Substitutions in a nanobody against a Massilia PAAR repeat-containing protein

The target is a PAAR repeat-containing protein from Massilia: MRRHHITLGARTTADGVVTSASSAMSIDGARIALEGDEVSCHGCGATGAIVCTGPRTPERHDGRLVALENDLCACNCATPPRLLPIQRVRYQTVAQDAA

The starting nanobody, numbered sequentially along its chain, is: EVQLLESGGGEVQPGGSLRLSCAASGFTLSGHLNSWYRQAPGKQREWVSTIFFSGTTAYAESVKGRFTISRDNAKNTLYLQMSSLRAEDTAVYYCAAADPDLGGYGYNWAQLLKYWGQGTLVTVKP

This is the structural model for those sequences.
Amino acid sequence: MRRHHITLGARTTADGVVTSASSAMSIDGARIALEGDEVSCHGCGATGAIVCTGPRTPERHDGRLVALENDLCACNCATPPRLLPIQRVRYQTVAQDAA
Amino acid sequence: EVQLLESGGGEVQPGGSLRLSCAASGFTLSGHLNSWYRQAPGKQREWVSTIFFSGTTAYAESVKGRFTISRDNAKNTLYLQMSSLRAEDTAVYYCAAADPDLGGYGYNWAQLLKYWGQGTLVTVKP
């Protein structure tokens, strides 16, 4: 399956917005976000941080993992919001869970 | 047996400092994502800080510049250095660790933060 890179301005399943992107690399003018980048979460009204989880190629910029589609937002929500991509140019192809 | 044990809580005057410790047994902290949370009486649990596998740190806005998360891999211990403490920092502080094997693609946050300590009380007096 494909996991697209997350960039500045990407949304979450709780109507949040990625508000920082600490990499030097951009896709279509938006910087690529990394683990630990900030998310403004409207679901709980707090600022959260990107948590990278799940299958991936461990691509890093400055030692930090590149954030991907369905990575999580650590915030005050009981169910963590998932990150949604706004670009479809760059992605990783990752294995699905077996069975 | 997996355990997380917090210590270092206590009473402190406003503007004071405390260092919280969280000793892990039964697993290696550096192979997990490590976080501090806090909960004041009658309020919801609040995320405080996370340290990632890379050593990168992130903080809630309410504690940035005042709190520092760190990890000593040789001692298998997570720390939270708190300074410039305020009355609103009064809470029970919990350490938590995410099990990377249970975090799977698209998994919910409650399953990701499987291991929690019992908490240590921090009271900032008026």

All structures and binding effects here are model predictions, so experiments might show something different.

If we introduce G104D, we see steady predicted binding. Gly104, in the binder's CDR3 loop, only grazes target Thr53 and Gly54, and the aspartate finds no lasting partner. Elsewhere, binder Leu112 gains contact with target Pro80, to no evident benefit. The starting sequence remains the working design.

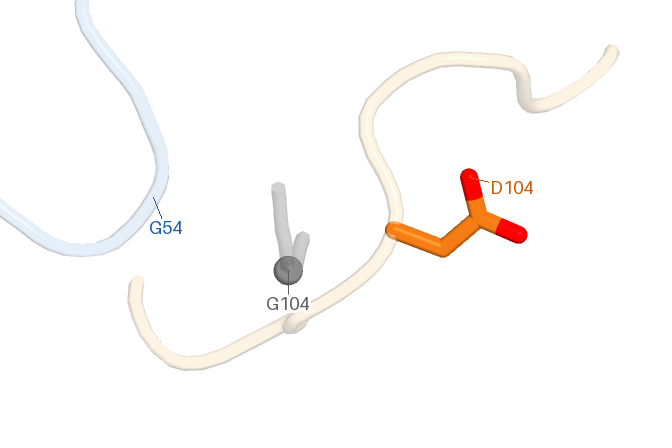
G104D beside target Gly54, with the old side chain in gray, the new one in orange and target residues in blue. In every panel, a dashed line is a polar contact in that particular model; the text goes by what most predictions agree on, which may be fewer bonds.

The F52E mutant is predicted to bind the target far worse. Phe52, in CDR2, lays its ring against target Glu35, Gly36 and Val51, whereas the mutant cannot be placed reliably on the target. Glutamate probably both sacrifices that packing and brings a negative charge close to Glu35. Phe52 stays.

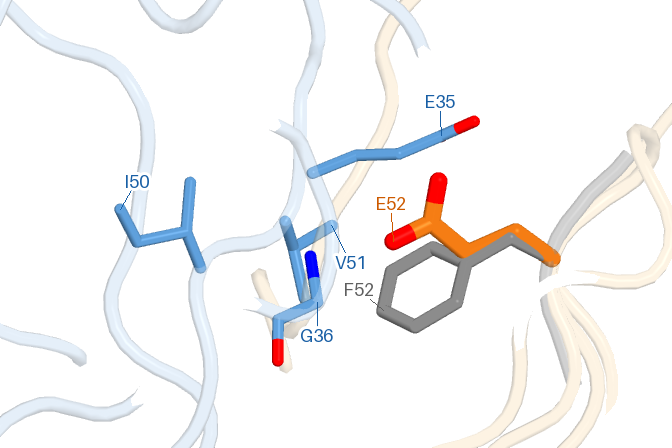
F52E laid onto the earlier design's pose, with target Glu35, Gly36, Ile50 and Val51.

With S54R, binding is expected to decrease relative to the working design. Ser54 of CDR2 sits lightly against target Glu35, Gly63 and Arg64, and no dependable binding geometry emerges with arginine. The long, positive side chain may crowd the site or repel Arg64, and it is not kept.

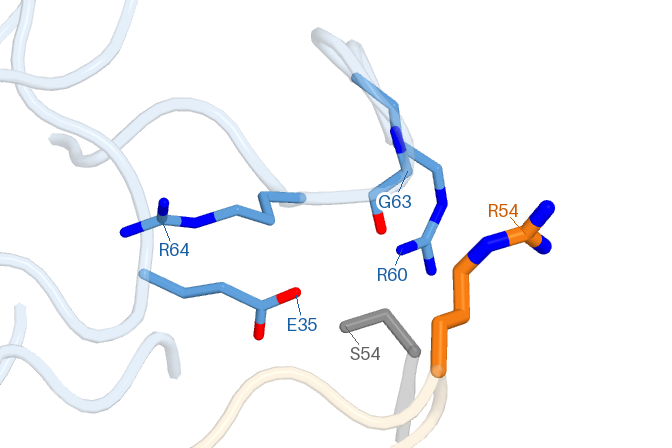
S54R among target Glu35, Arg60, Gly63 and Arg64.

With G106T in place, the modelled binder appears to outbind the working design. Gly106 in CDR3 has no stable contact, while threonine just reaches target Thr53 and Leu72. Its methyl group may cover a little nonpolar surface, and its branched side chain may restrain a flexible loop. G106T enters the working design.

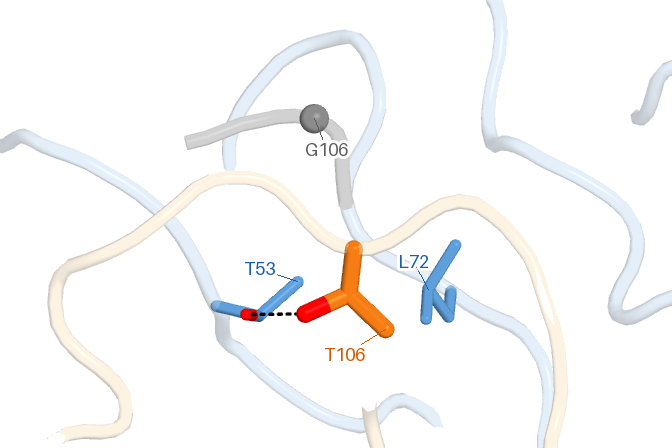
G106T with target Thr53 and Leu72, the old binder laid onto the new pose.

The next mutant adds G104D to this background and is classed as neutral for predicted affinity. Binder Gly104 now makes a backbone hydrogen bond with target Gly54, which the aspartate exchanges for glancing contact with target Thr53 and Gly54. The contacts do not explain why losing the bond costs so little. The working design is unchanged.

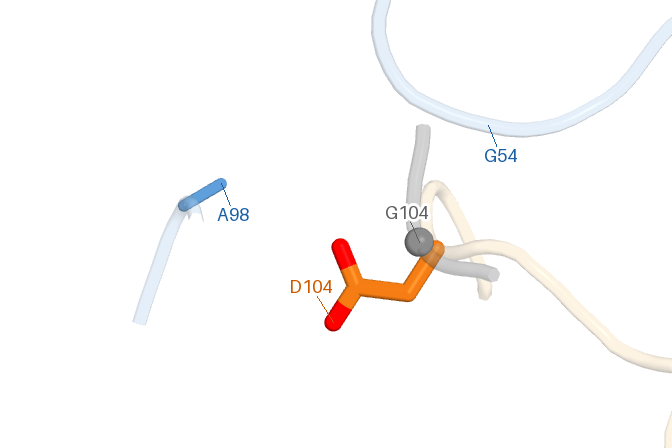
G104D near target Gly54 and Ala98.

Once T56D is made, the binder is predicted to grip the target far more loosely than the working design does. Thr56 in CDR2 rests against target Arg64. Aspartate could in principle pair with that arginine, yet the mutant has no well-defined bound position. Lost packing, or repulsion from nearby target Glu35, may be responsible. Thr56 is retained.

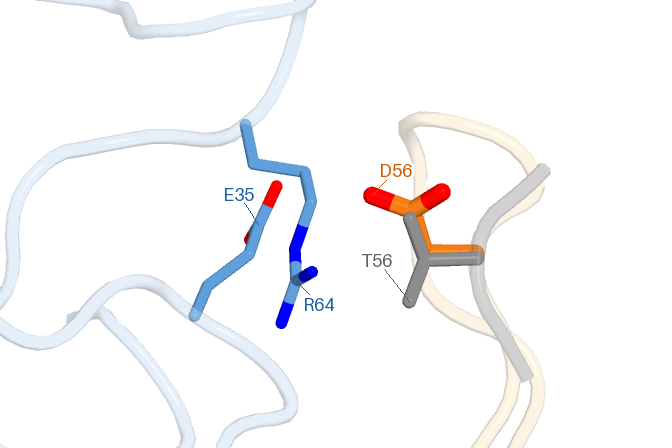
T56D with target Glu35 and Arg64.

If we introduce A58Y, we see much looser computed binding. Ala58 in CDR2 brushes target Gly36 and Ala49, and with tyrosine the binder's placement becomes uncertain. A light contact need not mean spare room, and the ring is probably too large for this gap. Alanine stays.

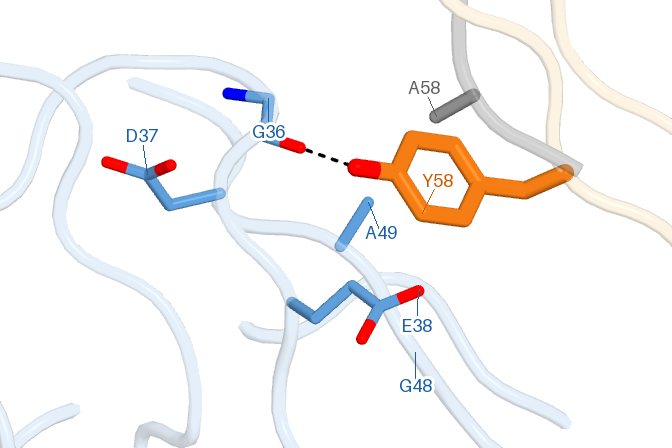
A58Y with target Gly36, Asp37, Glu38, Gly48 and Ala49.

The S54R mutant, now made alongside Thr106, is predicted to bind far worse than the working design. Binder Ser54 still skims target Glu35, Gly63 and Arg64, and arginine again leaves no convincing complex. The change in CDR3 apparently does nothing to accommodate it in CDR2, so serine is kept.

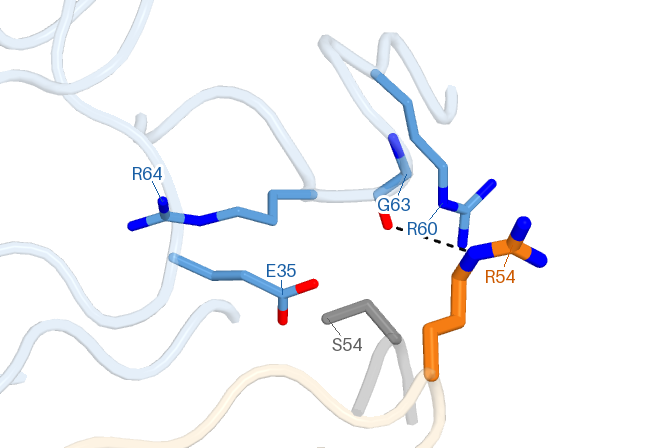
S54R beside target Glu35, Arg60, Gly63 and Arg64.

With G103T, binding is expected to increase relative to the working design. At this CDR3 position, glycine and threonine alike make only slight contact with target Gly54 and Pro55. Elsewhere, binder Ser54 gains a hydrogen bond to target Glu35, while binder Glu46 loses contact with target Asn76. Since the local contacts hardly change, the benefit may come from threonine limiting the shapes the loop can adopt. G103T is carried forward with G106T.

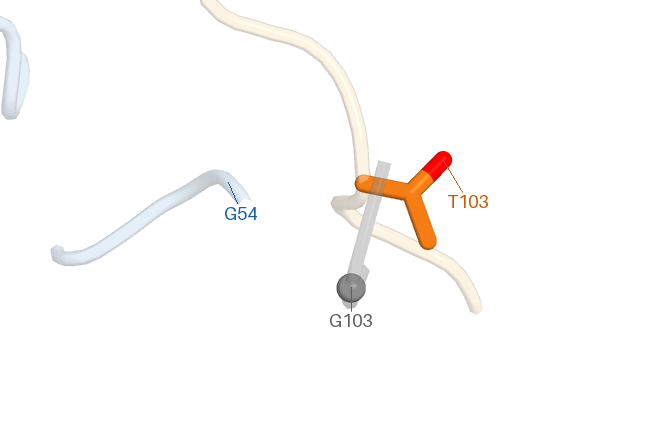
G103T next to target Gly54.

With G104Q in place, the modelled binder appears to match the working design. Glutamine preserves the hydrogen bond to target Gly54, which uses only backbone atoms. Binder Asp101 gains its own backbone bond to Gly54, and binder Ser54 and Leu102 settle against target Gly63 and Leu65, respectively. However, Ser54 loses its bond to target Glu35, and binder Trp47 parts from target Cys75. The gains and losses may cancel, and the substitution is not adopted.

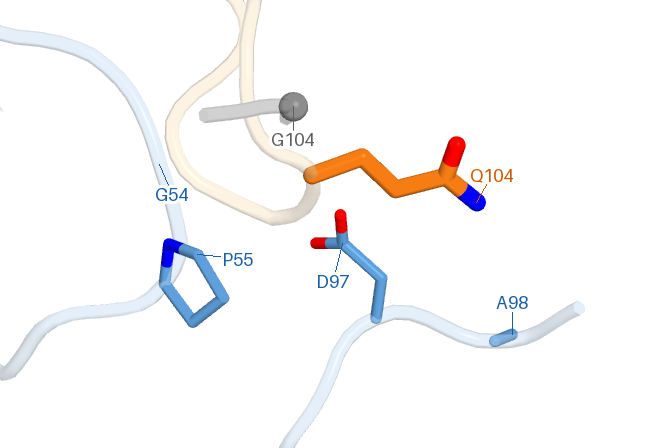
G104Q with target Gly54, Pro55, Asp97 and Ala98.

The Y105T mutant is classed as reducing predicted affinity. Tyr105 in CDR3 spreads across target Met1, Arg3, Gly54, Pro55 and Asp97, whereas threonine, presumably too short, holds none of them. Binder Tyr107 picks up target Arg82, and binder Trp109 packs against target Cys77 and Ala78, but these additions do not seem to compensate. Tyr105 remains.

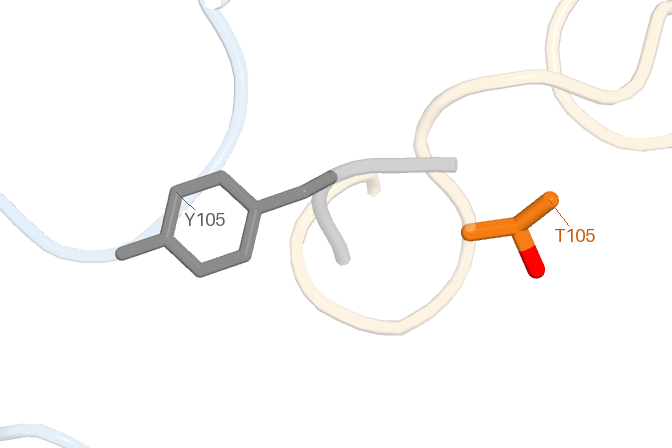
Y105T, with the old binder laid onto the new pose and no target residue close enough to draw.

Once Y107Q is made, the binder is expected to hold the target more loosely. Both side chains at this CDR3 position only graze target Thr79 and Pro80, but binder Tyr105 loses its contact with target Asp97. The ring of Tyr107 may therefore help position the surrounding loop, and it is retained.

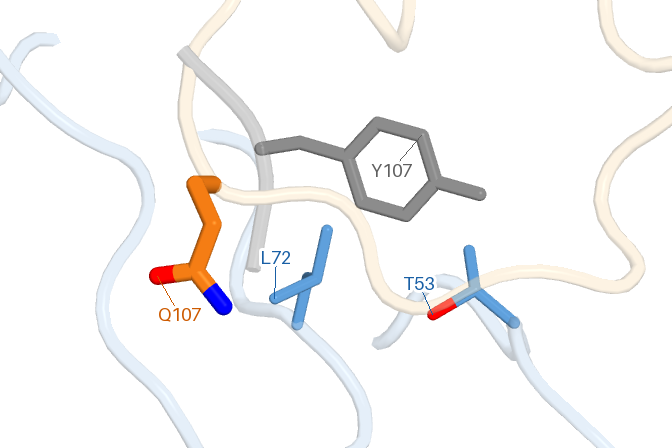
Y107Q with target Thr53 and Leu72.

If we introduce G104D into the design carrying Thr103 and Thr106, we see tighter predicted binding. Asp104 keeps the backbone bond to target Gly54, binder Asp101 gains one to the same residue, and binder Leu102 and Tyr105 meet target Leu65 and Gln96, respectively. Binder Trp47 leaves target Cys75, and binder Ser54 loses its bond to target Glu35. Glutamine produces much the same rearrangement without a gain, so the contacts explain this only in part. Because aspartate is neutral in the earlier backgrounds, its benefit may depend on a loop shape set by Thr103. G104D joins the working design.

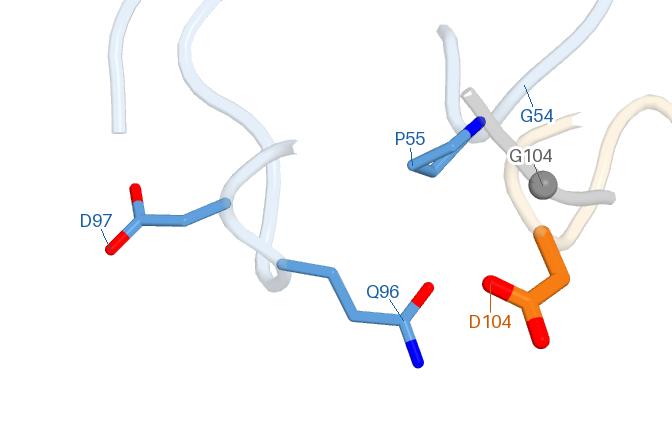
G104D with target Gly54, Pro55, Gln96 and Asp97.

The D101E mutant is computed to bind far worse. Asp101 in CDR3 bonds through its backbone to target Gly54, while glutamate makes no persistent contact. Binder Asp104 also loses Gly54, and binder Leu102 lifts off target Thr53 and Leu65, although binder Trp47 and Ser54 regain target Cys75 and Glu35. The charge is unchanged, so the extra methylene group probably disturbs the shape of the loop. Asp101 stays.

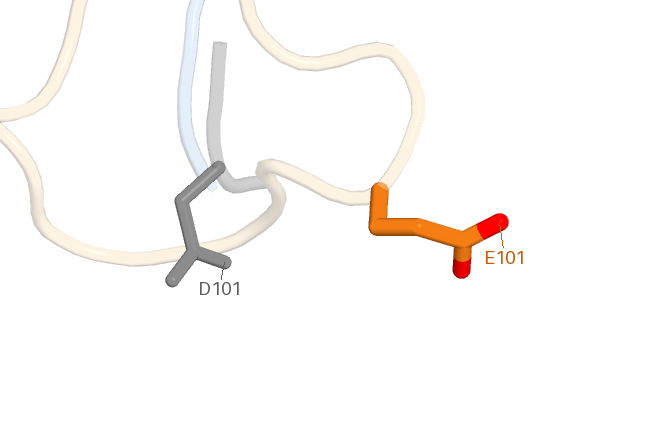
D101E, with the old binder laid onto the new pose and no target residue near enough to show.

With Y107L, binding is expected to fall sharply relative to the working design. Binder Tyr107 now lies against target Ala99 and hydrogen-bonds to its backbone. Leucine, whose side chain cannot make such a bond, merely brushes target Thr79 and Pro80. Binder Trp47 and Tyr105 also lose target Thr47 and Gln96, respectively. Together with Y107Q, this suggests that neither polarity nor hydrophobicity alone replaces the tyrosine, which is kept.

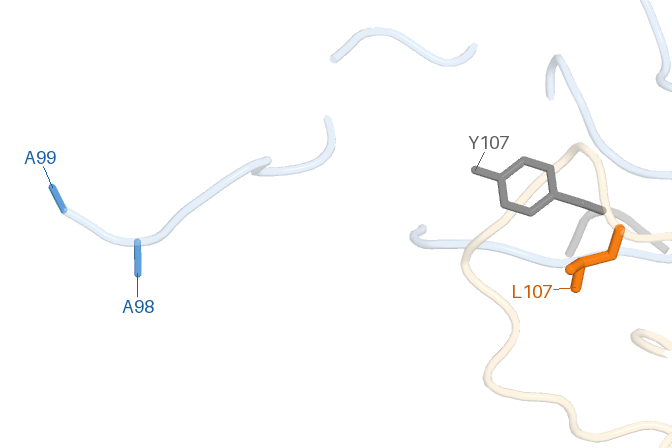
Y107L beside target Ala98 and Ala99.

With L102G in place, the modelled binder appears to fall far short of the working design. Leu102 in CDR3 nestles against target Thr53 and Leu65, and glycine has no side chain to do so. Binder Asp101 and Asp104 lose their bonds to target Gly54, and binder Tyr105 leaves target Gln96, despite new framework contacts from Glu46 and Trp47 to target Asn76 and Cys75. Leucine probably anchors the loop, and it is retained.

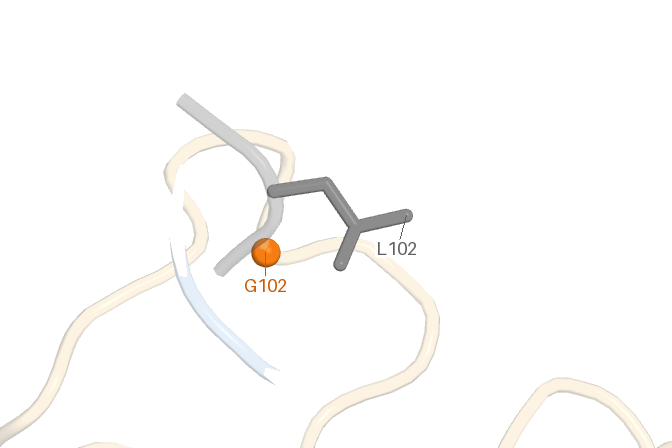
L102G, with the old binder laid onto the new pose and no target residue within drawing distance.

The best design overall combines G103T, G104D and G106T, and is predicted to bind far better than the start, with a confidently modelled interface: EVQLLESGGGEVQPGGSLRLSCAASGFTLSGHLNSWYRQAPGKQREWVSTIFFSGTTAYAESVKGRFTISRDNAKNTLYLQMSSLRAEDTAVYYCAAADPDLTDYTYNWAQLLKYWGQGTLVTVKP

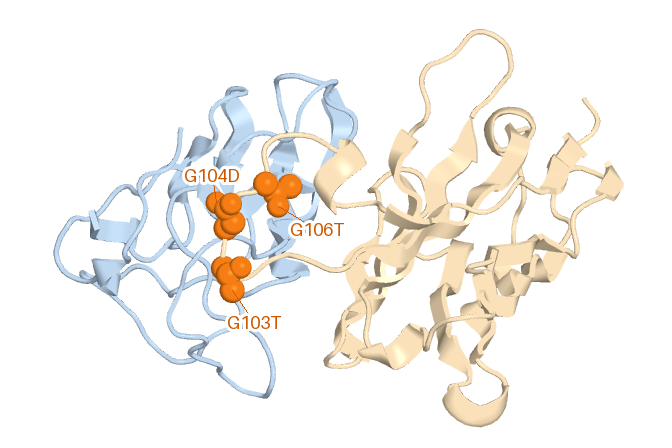
The whole final complex, with the target in pale blue, the binder in pale orange and the side chains that differ from the start as orange spheres.

Against this target, the predictions favor a CDR3 that presents the backbone of Asp101 and Asp104 to target Gly54. Around these bonds, they favor hydrophobic Leu102 against target Thr53 and Leu65, and threonine over glycine at binder positions 103 and 106, the latter packing against target Thr53 and Leu72. Aspartate at 104 helps only in the background with both threonines. Tyrosine is preferred at binder positions 105 and 107, where it combines broad packing with hydrogen bonds to the target backbone at Gln96 and Ala99.

In CDR2, the predictions favor aromatic Phe52 over target Glu35, Gly36 and Val51, with small, uncharged residues at binder positions 54, 56 and 58. Binder Trp47, Trp109 and Leu112 add packing, and binder Lys64 forms a salt bridge with target Glu38, although no mutant tests them. The changes to avoid, by these predictions, are added charge or bulk at those CDR2 positions, a longer side chain at binder position 101, and loss of the leucine at 102 or the tyrosines at 105 and 107.